Side-chain swaps in an antibody Fv against a bacterial GIY-YIG protein

The target is a bacterial protein containing a GIY-YIG domain, a fold best known from nucleases, and the sequence here may be only one domain of it. The site is a beta strand together with the helices around it. All structures and binding effects below come from computation, and none has been measured.

Target sequence: MRVGITVYVLRSKLTGKRYVGITNDLPRRLREHQSKASKAGQLLGEFEVLRQEHFASHEAARSREKFLKSGQGRKWLDEQYGTGPARGG

Starting Fv: VH: QVQLVQSGAEVRKPGASTKVSCKASGYTLTKYDMHWVRQAPGQGLEWMGIILAFDDKPTYAQKLQGRVTMTRDTSTSTVYMELSSLRSEDTAVYYCARARGVVQGSTDSLAYWGQGTLVTVSS VL: QSVLTQPSSVSGTPGQRVTISCSGSSSNIAYVPVNWYQQLPGTAPKLLIYGSSYRPSGVPDRFSGSKSGTSASLAISGLQSEDEADYYCAAEVIGDTGLVFGGGTKLTVL

Numbering runs sequentially along each chain. Binder residues are marked heavy or light, and all others belong to the target. In the starting model, light Y31 lies against L30, Q34 and F47 and hydrogen-bonds to Q34 and the V49 backbone. Light I94 covers a nonpolar patch of L26, P27, L30 and V49, while its neighbors hydrogen-bond to Q52 and H54. Salt bridges join light K67 to E48 and heavy D33 to R51. Heavy F54 rests against E53 and R64, and CDR-H3 reaches Y81. Each candidate is built on the running best and compared with it.

1. Heavy T107L + light G95Q is predicted to leave binding about the same. In CDR-H3, heavy T107 only grazes Y81, and leucine is similarly loose against R11, L50 and Y81. In CDR-L3, glutamine keeps the glycine's backbone hydrogen bond to Q52, lies against M1, L26 and P27, and hydrogen-bonds to the backbones of R2 and L26. Light D96 also gains a salt bridge to R2. These additions bring no net benefit, so neither swap is kept.

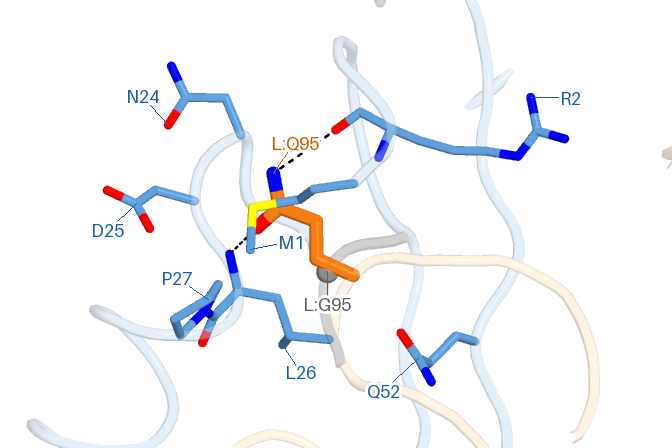
Light G95Q near target M1, R2, L26, P27 and Q52, with the old side chain in gray, the new one in orange and target residues in blue. Each close-up shows one of several predicted models, with close polar atoms joined by dashes; the description keeps to bonds found in a majority of the models.

2. Light I94Y, in CDR-L3, is predicted to impair binding. Isoleucine touches L26, P27, L30 and V49, whereas tyrosine holds only P27 and L30, and light Y31 loses F47. The large, flat ring probably fits this aliphatic patch poorly and disturbs its neighbor. Isoleucine stays.

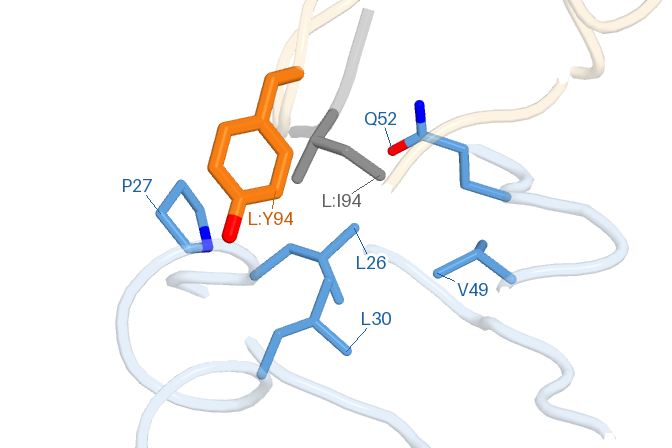
Light I94Y with target L26, P27, L30 and V49.

3. For light G95M, the calculation shows no clear preference. Methionine preserves the backbone bond to Q52 and adds contact with M1, L26 and P27, while heavy T107 settles against Y81. As with glutamine, there seems to be room for a long side chain but little reward for it. The starting design remains the running best.

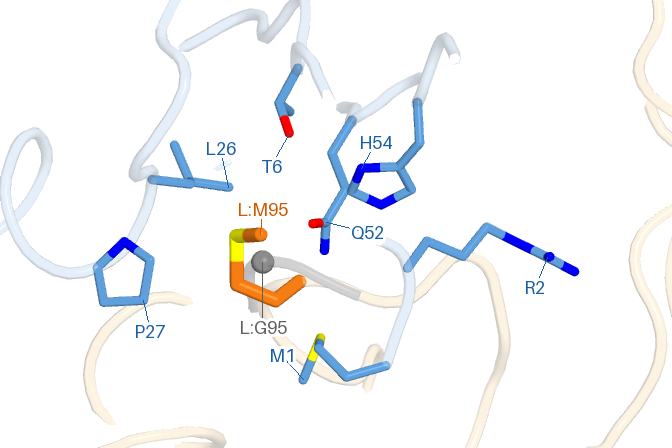
Light G95M with target M1, L26, P27 and Q52.

4. Heavy V102S, in CDR-H3, is predicted to improve binding. Valine merely brushes the stretch from E79 to G82, at the end of a helix. With serine, the loop forms backbone-to-backbone hydrogen bonds with E79 and G82, and elsewhere light D96 pairs with R2. Since the new bonds at this position use the main chain, the likely benefit is that a smaller, unbranched residue lets the loop approach properly. This becomes the running best.

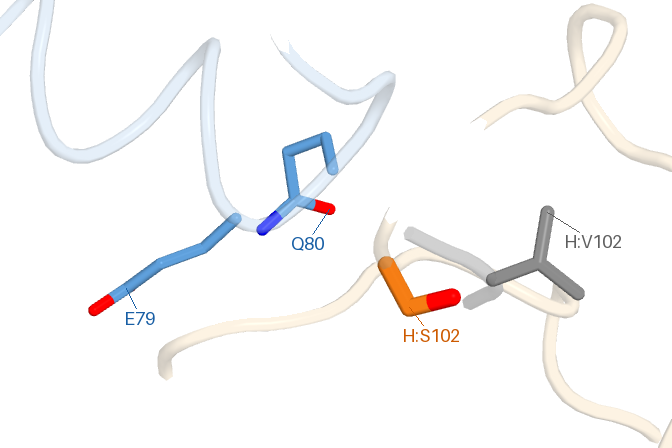
Heavy V102S with target E79 and Q80.

5. Heavy V103R + heavy T107S, both in CDR-H3, is favored by the calculation. Heavy position 103 gives up a backbone bond to G82, and its arginine only skims Y81 and G82. Heavy position 107 keeps Y81 but loses L50, while heavy S106 gains contact with Y81. These contacts do not explain the gain, and neither swap can be credited alone. Both are carried forward.

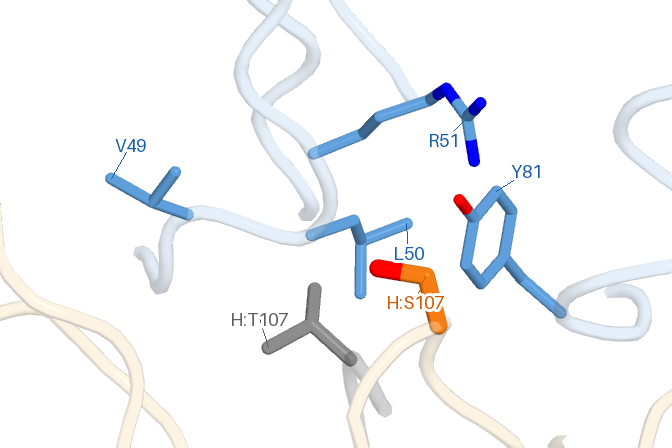
Heavy T107S with target L50, R51 and Y81.

6. Heavy D33S + heavy F54W is predicted to destabilize the complex severely. In CDR-H1, serine loses the aspartate's salt bridge to R51 and finds no lasting partner. In CDR-H2, phenylalanine contacts E53, F55 and R64, but tryptophan retains only F55. The Fv docks differently, and heavy K31 loses its links to W76, E79 and Q80. New contacts, including heavy R100 with Q80, do not compensate. The lost charge, the larger ring or both could be responsible, and both swaps are dropped.

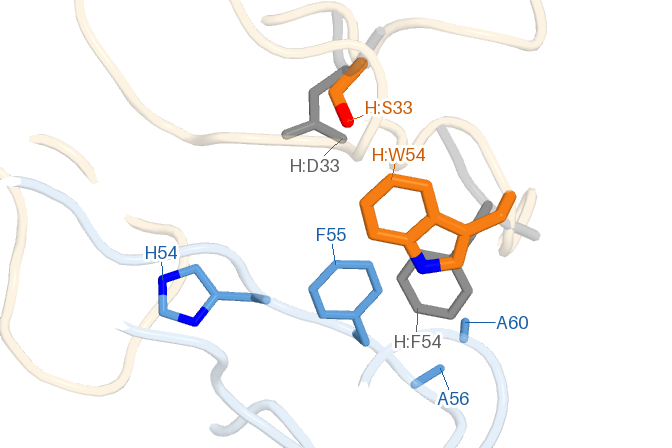
Heavy D33S + heavy F54W near target H54, F55, A56 and A60, with the old binder laid onto the new pose.

7. Light P33S, in CDR-L1, is predicted to be harmless but no help. Proline's contact with E48 becomes a serine hydrogen bond to the same residue, plausibly an even trade. Heavy S107 gains L50 as heavy S106 loses Y81. Proline is retained.

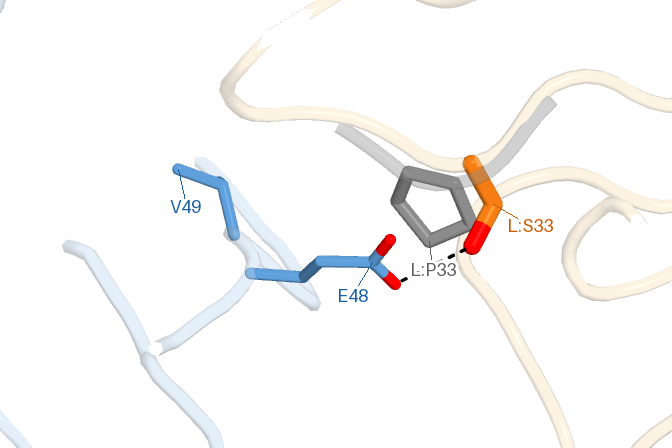
Light P33S with target E48 and V49.

8. Light D96S, in CDR-L3, has no clear effect on predicted binding. Both residues make a backbone hydrogen bond to H54. The salt bridge to R2 seen in some earlier models is already absent from the running best, so the charge may matter little. The swap is not kept.

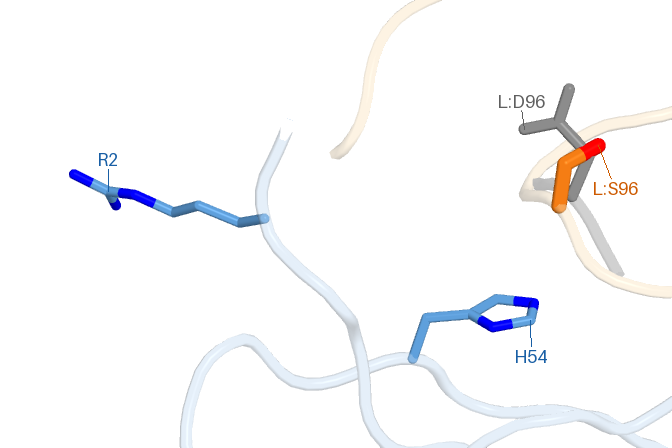
Light D96S with target R2 and H54.

9. Light V93S is computed to be neutral. This CDR-L3 position also binds through a backbone hydrogen bond, here to Q52, and serine preserves it. The side chain appears to contribute little, and valine stays.

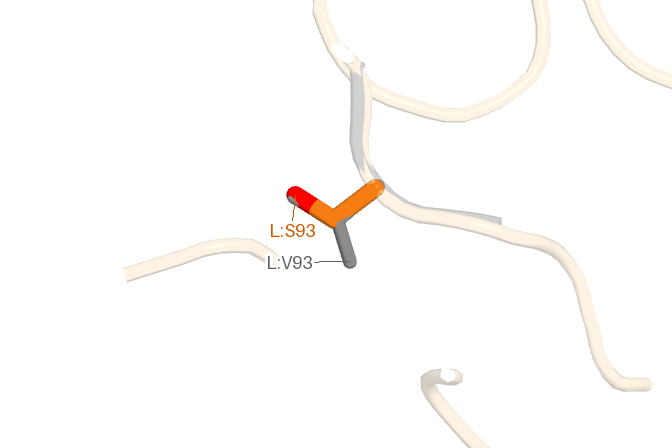
Light V93S, with no target residue close enough to be drawn.

10. Heavy Y32N, in CDR-H1, is disfavored by the calculation. Tyrosine lies against Q80, and asparagine replaces that contact with a hydrogen bond to it. A polar bond that competes with water probably cannot repay the loss of the ring's broad surface. The running best is unchanged.

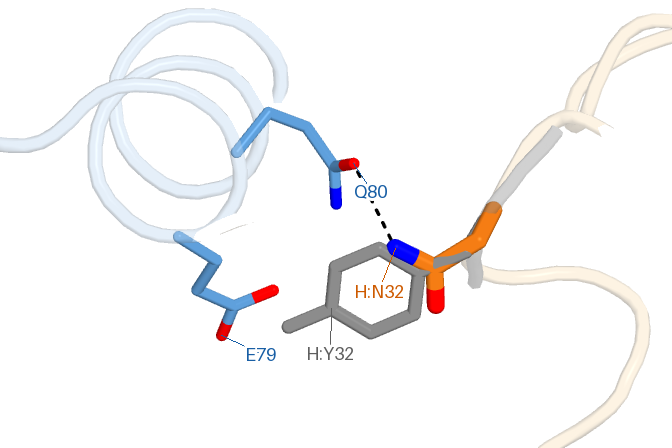
Heavy Y32N with target E79 and Q80.

11. Light E92L, in CDR-L3, is predicted to stabilize the complex. The glutamate, which hydrogen-bonded to Q52 at the start, now sits only loosely by L50, R51 and Q52. Leucine makes nonpolar contact with V49, which likely suits this spot better than a poorly paired charge. The heavy chain adjusts too: heavy L52 meets E53, and heavy A53 touches W76 and makes a backbone bond to R64. Meanwhile heavy F54 leaves E53 and F55, and heavy K31 loses its salt bridge to E79, so the gain may not be purely local. This is the new running best.

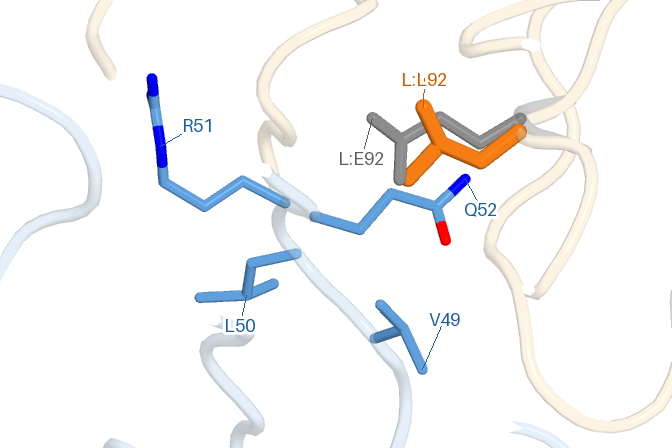
Light E92L with target V49, L50, R51 and Q52.

12. Heavy G105A, in CDR-H3, is predicted to be neither helpful nor harmful. The backbone bond to R11 persists, and the added methyl group finds no new partner. Glycine stays.

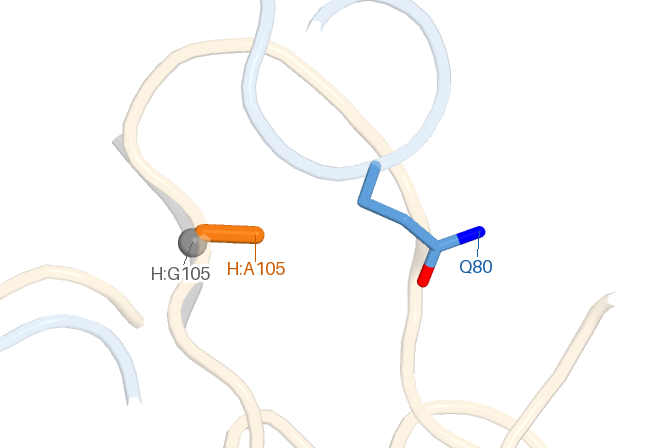
Heavy G105A with target Q80.

13. Heavy Q104G + light T97N is computed to make little difference. In CDR-H3, a backbone bond to R11 is exchanged for one to Y81. In CDR-L3, threonine has no stable contact and asparagine just reaches Q52. Heavy S102 gains a backbone bond to E79, heavy A53 loses R64 and W76, and heavy F54 trades F67 for F55 and R64. The exchanges seem to balance, and neither swap is adopted.

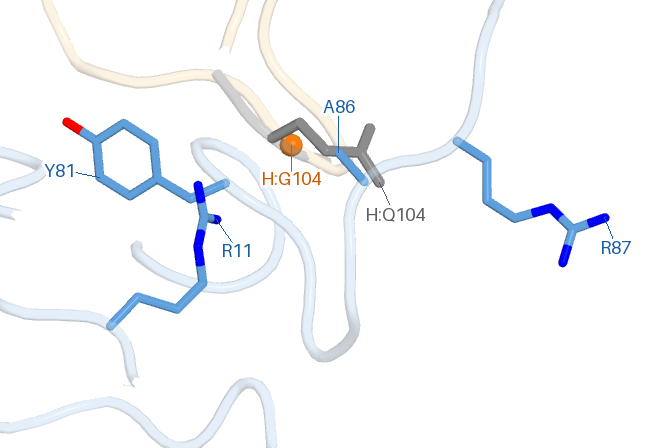
Heavy Q104G with target R11 and Y81.

14. With heavy K57N + light V32A, predicted binding is essentially unchanged. Both positions look peripheral. In CDR-H2, lysine has no regular partner and asparagine only brushes H54 and F55, while in CDR-L1 valine and alanine both graze E48 and V49. Heavy K31 regains E79, heavy F54 trades W76 for R64, and heavy A53 loses R64 and W76. The running best stands.

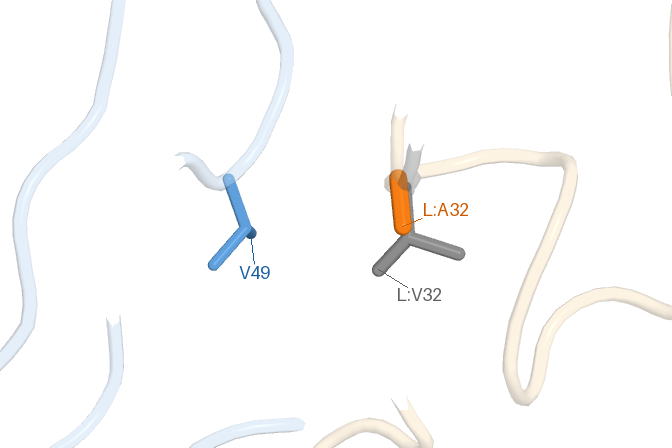
Light V32A with target V49.

15. Light I94V is predicted to be harmless, with no gain. Valine gives up V49 but keeps L26, P27 and L30. Heavy F54 exchanges F67 for E53, F55 and R64, and heavy A53 again loses R64 and W76. Since valine and tyrosine both lose V49, tyrosine's penalty more likely reflects its shape and the lost contacts with L26 and F47. Isoleucine is retained.

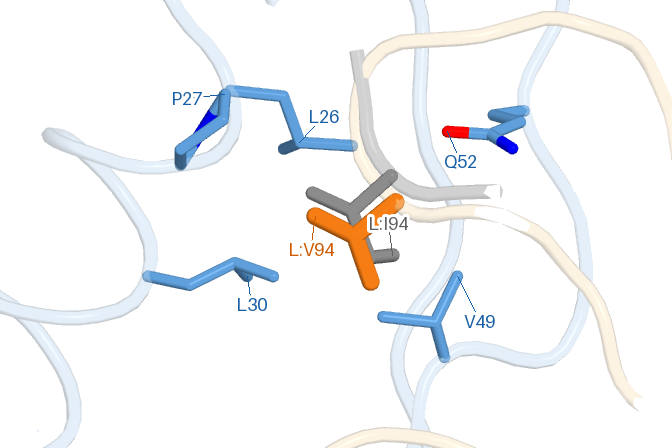
Light I94V with target L26, P27, L30 and V49.

The best design overall is candidate 11, carrying heavy V102S + heavy V103R + heavy T107S + light E92L. It is strongly favored over the start, and its interface is predicted with confidence. In this model, heavy R103 hydrogen-bonds to the backbones of T83 and G84, and heavy S107 to the backbone of L50, contacts not seen when those swaps first appear.

Final Fv: VH: QVQLVQSGAEVRKPGASTKVSCKASGYTLTKYDMHWVRQAPGQGLEWMGIILAFDDKPTYAQKLQGRVTMTRDTSTSTVYMELSSLRSEDTAVYYCARARGSRQGSSDSLAYWGQGTLVTVSS VL: QSVLTQPSSVSGTPGQRVTISCSGSSSNIAYVPVNWYQQLPGTAPKLLIYGSSYRPSGVPDRFSGSKSGTSASLAISGLQSEDEADYYCAALVIGDTGLVFGGGTKLTVL

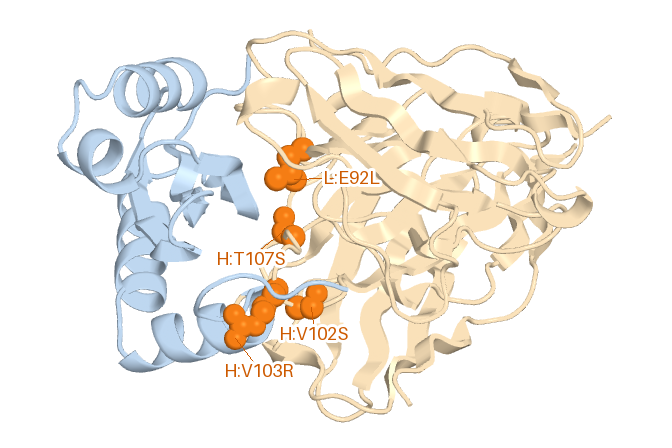
The whole final complex, with the target in pale blue, the binder in pale orange and side chains that differ from the start as orange spheres.

For this target, the predictions favor aliphatic side chains on the patch from L26, P27 and L30 to V49: isoleucine or valine at light 94 and leucine at light 92. At the helix end near E79 and Q80, they favor a small serine at heavy 102 that permits backbone pairing, with the heavy Y32 ring against Q80. Heavy R103 and heavy S107 are supported as a pair. Light Y31 and the light K67 salt bridge to E48 persist in the final model, though neither is tested by a swap. Light 93, 95 and 96 and heavy 105 bind through their backbones and tolerate the replacements tried without benefit. The calculations argue against tyrosine at light 94, asparagine at heavy 32, and above all removing the heavy D33 salt bridge to R51 while enlarging heavy F54.